The binder covered a surface of the Bacteroidota transcriptional regulator MraZ where a helix offered hydrophobic side chains among polar ones, bordered by an acidic patch and by lysines.

Target sequence: MIRFSAKHSALIDDKGRVVLPSSLKKAMGELADLPLVIEKDIYKPCLNIFPEKYWNQRLELIERQLNQFDEEDDDLLADIYENYTTVTMAPNGRINIPADFMEYAGISREVVFIGKGKSIRMWDEAQYNTAREGRKPLREMFRERLGNNPENSEG

Starting minibinder, 63 residues: QITYEELRQIARGMTLEEFSDFADRLLKELKKSGASKAAIKRLRREFIRVLLTTDFMFDDFFV

Folding the sequences together gives this model.
Amino acid sequence: MIRFSAKHSALIDDKGRVVLPSSLKKAMGELADLPLVIEKDIYKPCLNIFPEKYWNQRLELIERQLNQFDEEDDDLLADIYENYTTVTMAPNGRINIPADFMEYAGISREVVFIGKGKSIRMWDEAQYNTAREGRKPLREMFRERLGNNPENSEG
Amino acid sequence: QITYEELRQIARGMTLEEFSDFADRLLKELKKSGASKAAIKRLRREFIRVLLTTDFMFDDFFV
């Protein structure tokens, strides 16, 4: 079972070339030698990276839900196809991010890769840090969920 | 009407195949119950949204 984890920093050049962190490449196993999909995230200004095999299984099911003779469904399908691209990873882990995907995600030079279970998320590092500023540490999130509040000063 | 959030919760822990089978069965039941074309179309759109946003188990075996 493939499971991507952790935060990894990297540099991308002005041609969109970036090396995927070796631990993420290793986590792919044999899928590292097969095409990858880069997808614009629907909600956040970032990119998602999938082994193409996983992405295609999902796409097939999405297509089964759509009627190409329905104008709204046809437009949605076109939007889905425009929202991703396929790339091949070089033996050293290098991938090329298309310019319009870099522009969508606001990626300039410093990037982070976030292992997210079945996929990898790629952010501009500054935007990632900004998006994280308002998020609570795991300790605080668990304290709130469990109803435990150890820091009551009026106690 | 079933919502995106309800479908996402149902999808938790499912494989992609399990969710696909669930979706097919739900659509079949709604069609049998006489649901409108608009309701069926809306439900299909919610399924697509779940498919695009949920981390399913794609592969249970080493490839």

All structures were computed, and each effect described here reflects an assessment of the modelled interface rather than an experiment.

At the start, I48, L51 and L52 on binder helix 3 lay over target I42, L61, I62 and L66, while binder K41 and R45 paired with the acidic patch of target D70, E72 and D73. Binder helix 2 met target L61 and R64, and the C-terminal loop reached target Y54, K116 and K118. Each step made replacements in the parent, meaning the best binder so far.

## Step 1: Y4V and D59Y

Y4V in helix 1 and D59Y in the loop reduced predicted binding. Y4 had only grazed target Y43, and D59 had no steady partner. The variant could not be placed confidently, so the contacts left the loss unexplained.

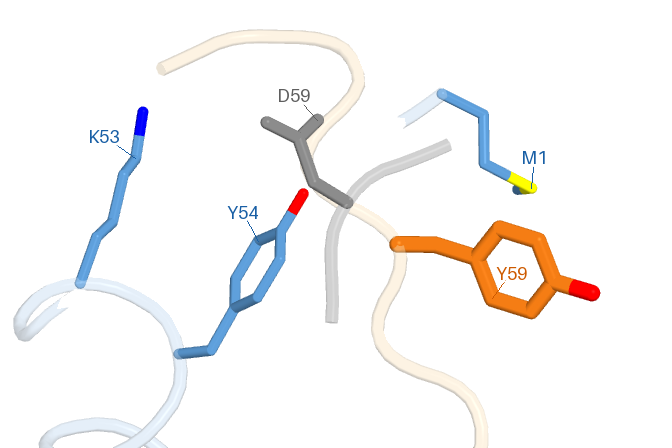
D59Y, with the old side chain in gray, the new in orange, and target M1, K53 and Y54 in blue. Each close-up shows one of several predicted models, with close polar atoms joined by dashes; the text follows the consensus of the predictions, so the two can differ.

## Step 2: L27M and F58L

Pairing L27M in helix 2 with F58L in the loop gave a predicted loss. L27 had brushed target Q65, whereas F58 had rested against target Y54 and K118. Removing the ring may have mattered, but the variant's placement was uncertain.

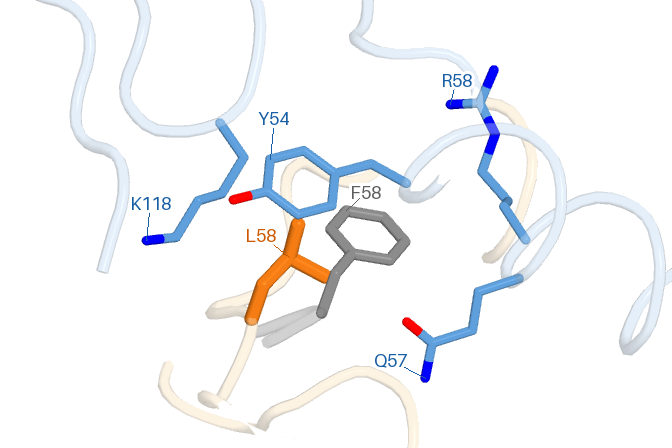
F58L with target Y54, Q57, R58 and K118.

## Step 3: L51E and L52R

L51E and L52R in helix 3 greatly reduced predicted binding. Between them, the leucines had covered target I42, L61 and I62. No reliable arrangement emerged for the variant, plausibly because burying charges against this hydrophobic patch was costly.

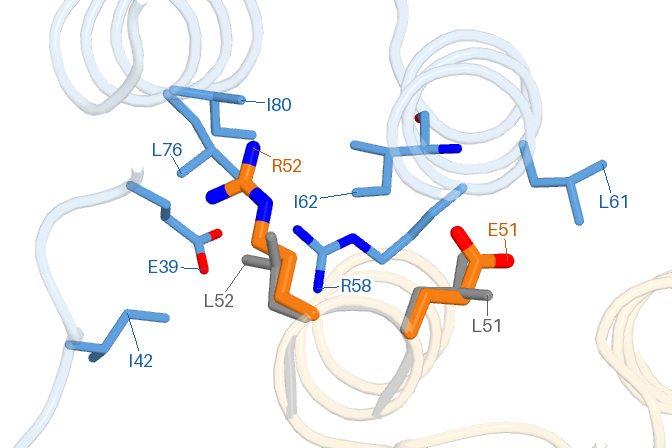
L51E and L52R, overlaid on the parent's pose, with target residues including I42, R58, L61 and I62.

## Step 4: R44H and F62E

R44H in helix 3 and F62E in the loop brought a large predicted loss. R44 had leaned on target Q65, while F62 had no consistent contact. With the new complex uncertain, the cause remained open. The starting design was still the parent.

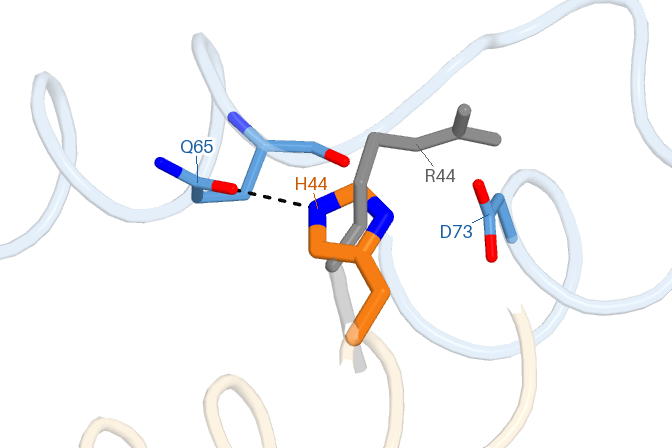
R44H with target Q65 and D73.

## Step 5: L16I and E17H

With L16I and E17H in helix 2, predicted binding improved, and both were kept. I16 retained target L61 and exchanged target Q57 for R58. H17 also reached target L61, where E17 had lacked a steady partner. Elsewhere, binder I48 met target L76, and the loop gained hydrogen bonds to target Y54 and Q57. Fuller coverage of the target helix may have helped.

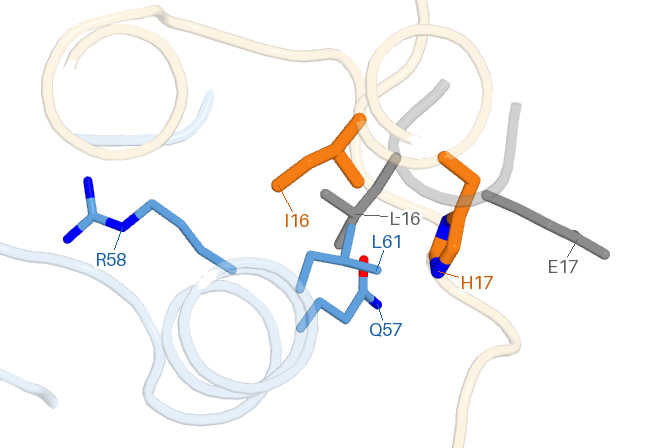
L16I and E17H with target Q57, R58 and L61.

## Step 6: R45H and F62Y

R45H in helix 3 and F62Y in the loop produced a predicted gain and entered the parent. H45 gave up arginine's salt bridges to target E72 and D73 and its contact with L76, but lay against E72 and hydrogen-bonded to D73. F62 had rested on target Q57; Y62 only skimmed target K53. These thinner contacts did not readily explain the gain.

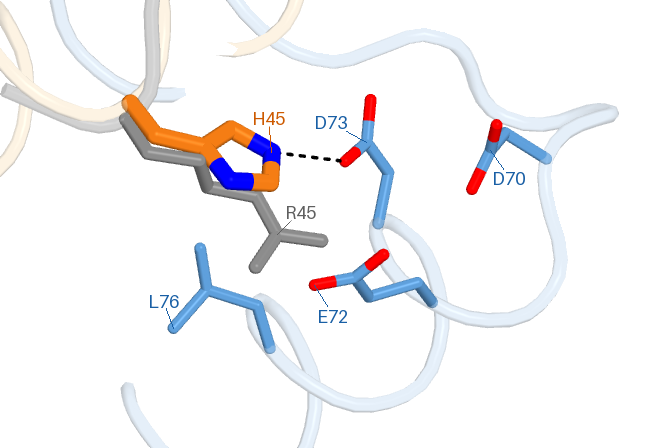
R45H with target D70, E72, D73 and L76.

## Step 7: I48V

I48V alone, in helix 3, improved predicted binding and was carried forward. Valine touched the same target residues, I62, Q65 and L66, and neighboring binder F47 now reached target Q65. The smaller branched side chain perhaps let the helix settle more comfortably.

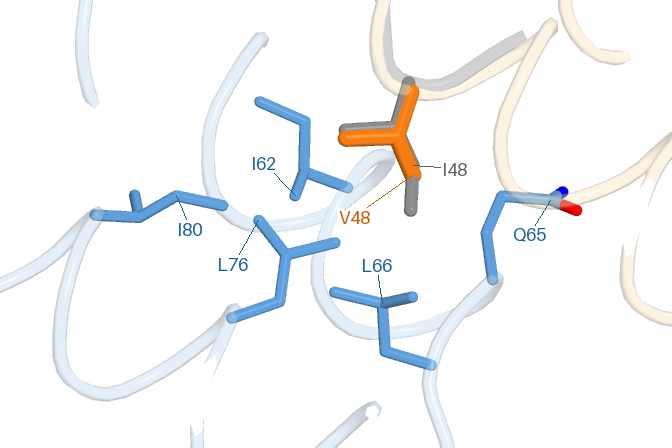
I48V with target I62, Q65, L66, L76 and I80.

## Step 8: L51I and F58Y

L51I in helix 3 and F58Y in the loop yielded a predicted gain, making a new parent. Each kept its packing partners and added target R58, whose long side chain offers nonpolar surface as well as charge. Binder M57 also met target M1, and binder Y62 hydrogen-bonded to target E60. Neither replacement could be credited separately.

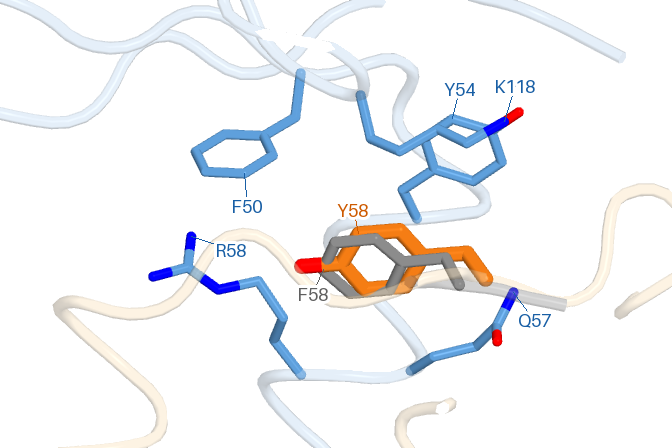
F58Y with target F50, Y54, Q57, R58 and K118.

## Step 9: F47Y and I51L

F47Y and the reversal I51L, both in helix 3, reduced predicted binding. Y47 lay on target Q65 as F47 had. L51 kept target L61 and I62 but lost its packing and backbone hydrogen bond with target R58, which binder Y58 also released. This suggested that enclosing that arginine mattered, although the added hydroxyl could have contributed.

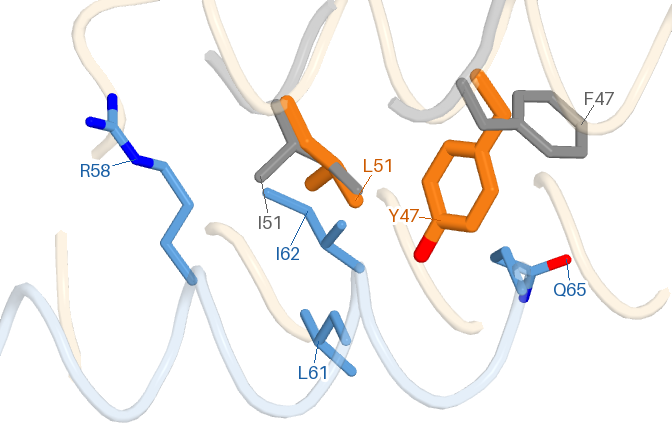
I51L and F47Y with target R58, L61, I62 and Q65.

## Step 10: R8K

R8K in helix 1 left predicted binding essentially unchanged and was not kept. Neither side chain steadily engaged the target, and the charge was preserved.

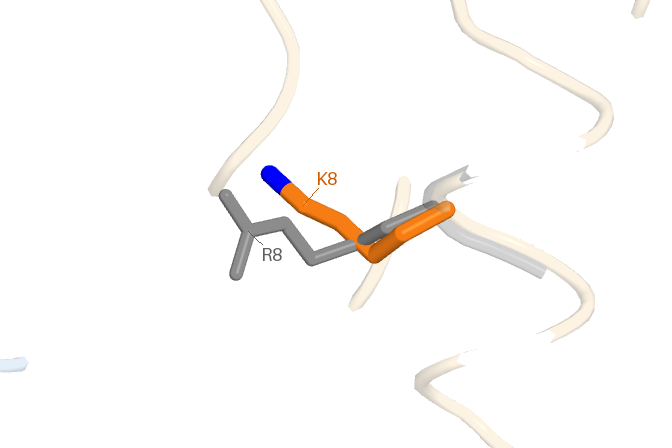
R8K, with no target residue near enough to draw.

## Step 11: M57E and F61N

The loop replacements M57E and F61N improved predicted binding, and both joined the parent. Binder E57 traded methionine's contact with target M1 for salt bridges to target R3 and K118. Position 61 had no steady partner before or after. Charge pairing was the visible explanation, though an effect of F61N could not be excluded.

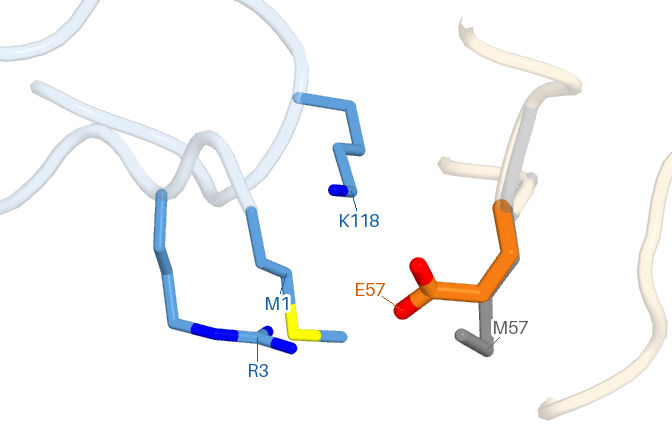
M57E with target M1, R3 and K118.

## Step 12: T54G and D60E

After T54G and D60E in the loop, predicted binding was about the same, and the parent stood. Binder position 54 grazed target R58 either way. The new glutamate kept the hydrogen bond to target Y54, adding a salt bridge to target K118 and a backbone hydrogen bond to target K53. Glycine's flexibility may have offset these additions.

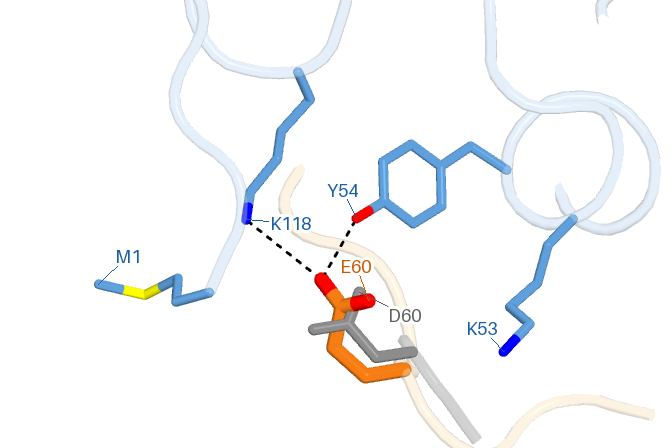
D60E with target M1, K53, Y54 and K118.

## Step 13: R44I and F47W

R44I and F47W in helix 3 caused a large predicted loss. Both still touched target Q65, but isoleucine could not replace arginine's hydrogen bonds to Q65 and the backbone of target R64. Binder D24, V48 and I51 also lost contacts with target R64, Q65 and L61, respectively. The bulky tryptophan may have compounded the missing bonds by disturbing nearby packing.

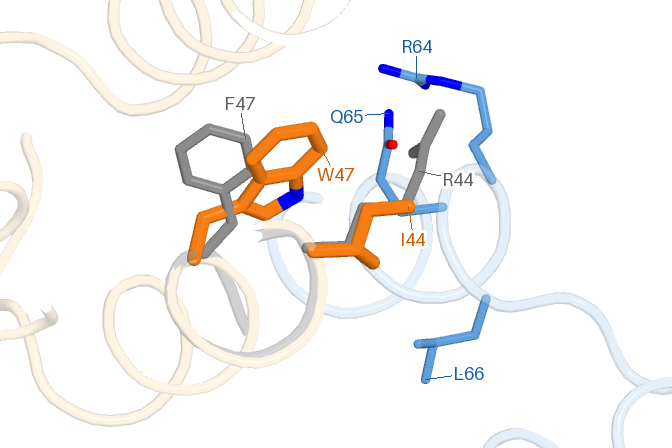
R44I and F47W with target R64, Q65 and L66.

## Step 14: D24G and R44I

Combining D24G in helix 2 with R44I in helix 3 reduced predicted binding. Glycine removed the salt bridge to target R64, and I44 again lacked arginine's hydrogen bonds. Binder F47 and V48 also slipped off target Q65, suggesting that these polar links helped seat the helices.

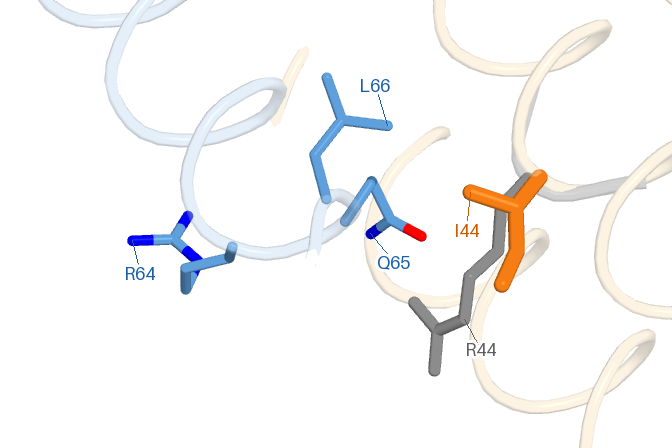
R44I with target R64, Q65 and L66.

## Step 15: S20E and E57Q

S20E in helix 2 and E57Q in the loop made no appreciable difference to predicted binding, and neither was retained. E20 turned serine's hydrogen bond with target R64 into a salt bridge, while binder D24 lost its own. The glutamine gave up the bridges to target R3 and K118. Either the effects cancelled, or those bridges mattered less than step 11 had suggested.

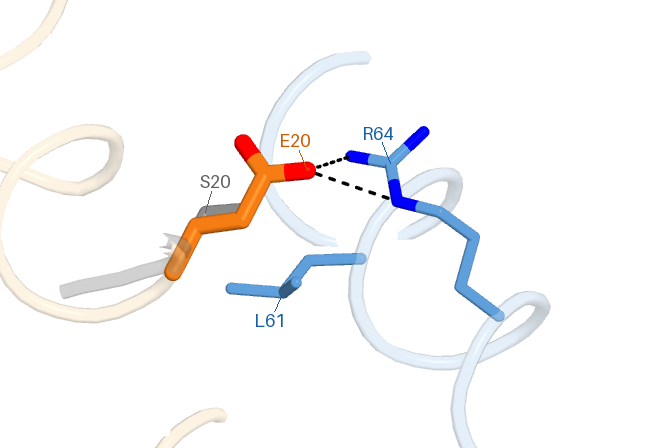
S20E with target L61 and R64.

## Step 16: R44L and F47Q

R44L with F47Q, in helix 3, led to a predicted loss. Leucine stayed against target Q65 without arginine's hydrogen bonds, and Q47 scarcely reached that residue, where the phenyl ring had rested. Binder L52 also lost target I42. A looser hold around target Q65 was a likely cause.

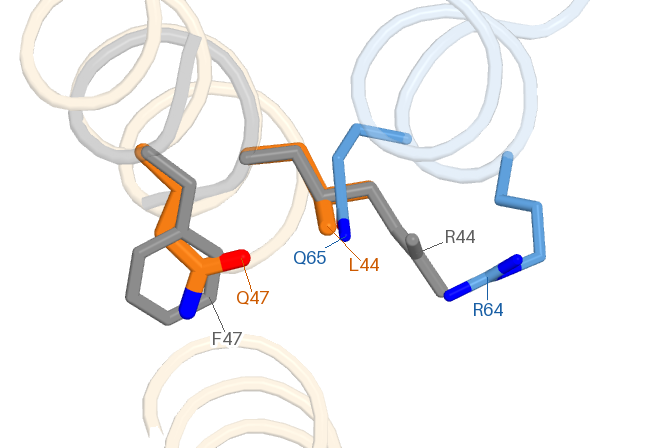
R44L and F47Q with target R64 and Q65.

## Step 17: K32A and Y62R

K32A in helix 2 and Y62R in the loop left predicted binding roughly level, so the parent remained. Position 32 had no lasting contact in either form. Binder R62 kept target Q57, lost target N56, and replaced tyrosine's hydrogen bond to target E60 with a salt bridge, apparently an even trade.

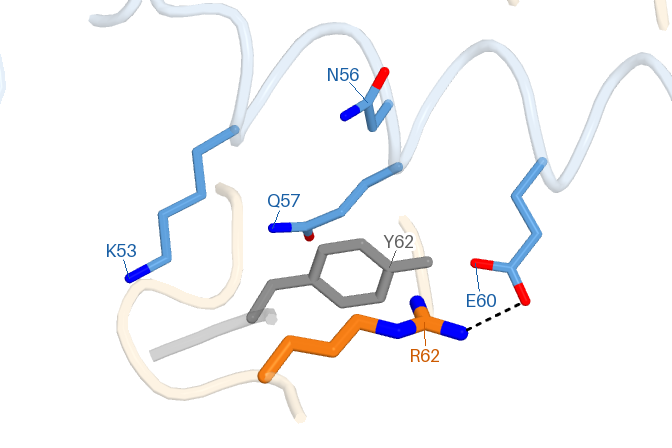
Y62R with target K53, N56, Q57 and E60.

## Step 18: R49Q and L52V

With R49Q and L52V in helix 3, predicted binding was reduced. Q49 lost the hydrogen bond to target Y43, and V52 kept target I42 but no longer reached I62. Binder I51 and Y58 also stopped packing against target R58. The shorter side chains may have lacked the reach needed here.

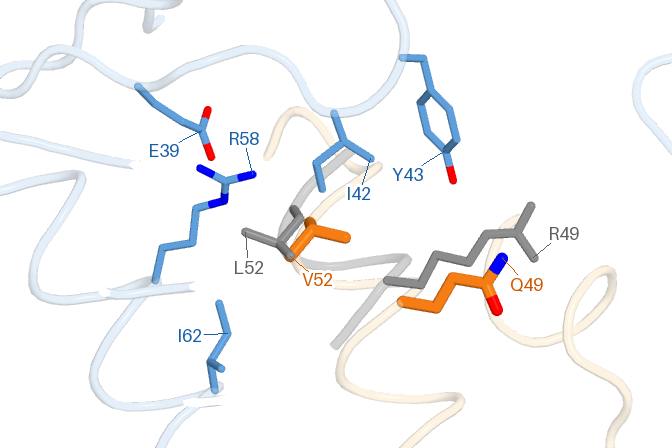
L52V and R49Q with target E39, I42, Y43, R58 and I62.

## Step 19: R44H and Y58A

R44H in helix 3 and Y58A in the loop gave a predicted loss. H44 still hydrogen-bonded to target Q65, though not to the backbone of target R64. Alanine kept only target Y54, abandoning target Q57, R58 and K118, and binder D24 and D55 lost their original salt bridges. The missing ring was a plausible cause, but R44H had also accompanied the loss in step 4.

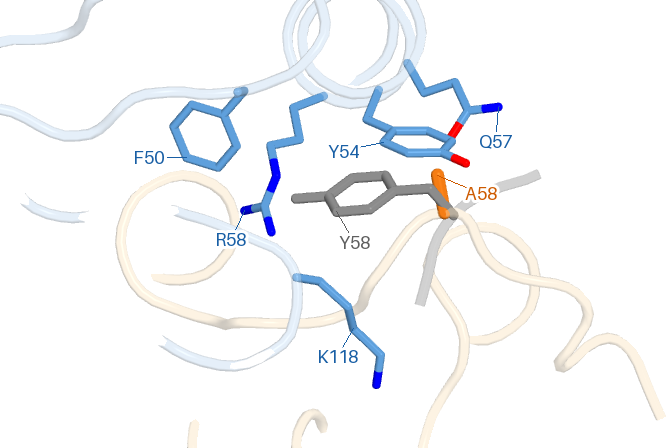
Y58A with target F50, Y54, Q57, R58 and K118.

## The resulting design

The best design came from step 11 and had greatly improved predicted binding over the start. It carried L16I, E17H, R45H, I48V, L51I, M57E, F58Y, F61N and F62Y.

Final sequence: QITYEELRQIARGMTIHEFSDFADRLLKELKKSGASKAAIKRLRHEFVRVILTTDFEYDDNYV

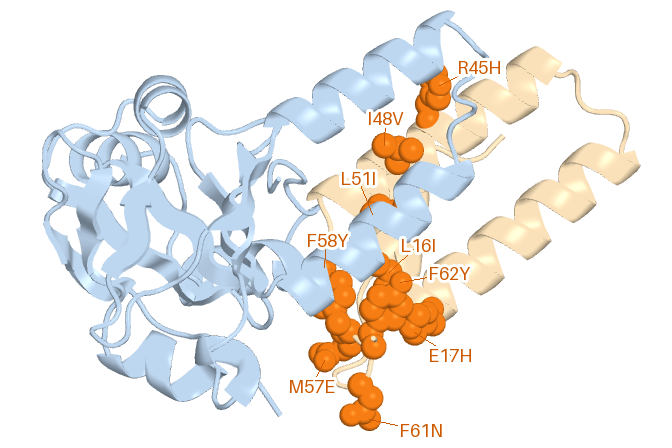
The final complex, with the target in pale blue, the binder in pale orange, and side chains that differ from the start as orange spheres.

The predictions favored a hydrophobic center of binder V48, I51 and L52 over target I42, L61, I62 and L66. Size appeared to matter: valine beat isoleucine at 48, while leucine offered more reach than valine at 52. Binder I16, I51 and the aromatic Y58 together surrounded target R58.

Around that center, the favored design held target R64 and Q65 with an acid at binder position 24, a hydrogen-bonding arginine at 44 and phenylalanine at 47. Binder K41 and H45 faced the acidic patch, R49 bonded to target Y43, and the loop acids D55 and E57 met the target's basic residues. Alternative polar side chains seemed tolerated at binder positions 20, 57, 60 and 62, where new salt bridges did not guarantee a predicted gain.

The predictions disfavored charges at 51 and 52, removing the ring at 58, shortening 49 and 52 together, and every variant that replaced R44. Each of these cautions rested on paired replacements, so the share of any single position remained an inference.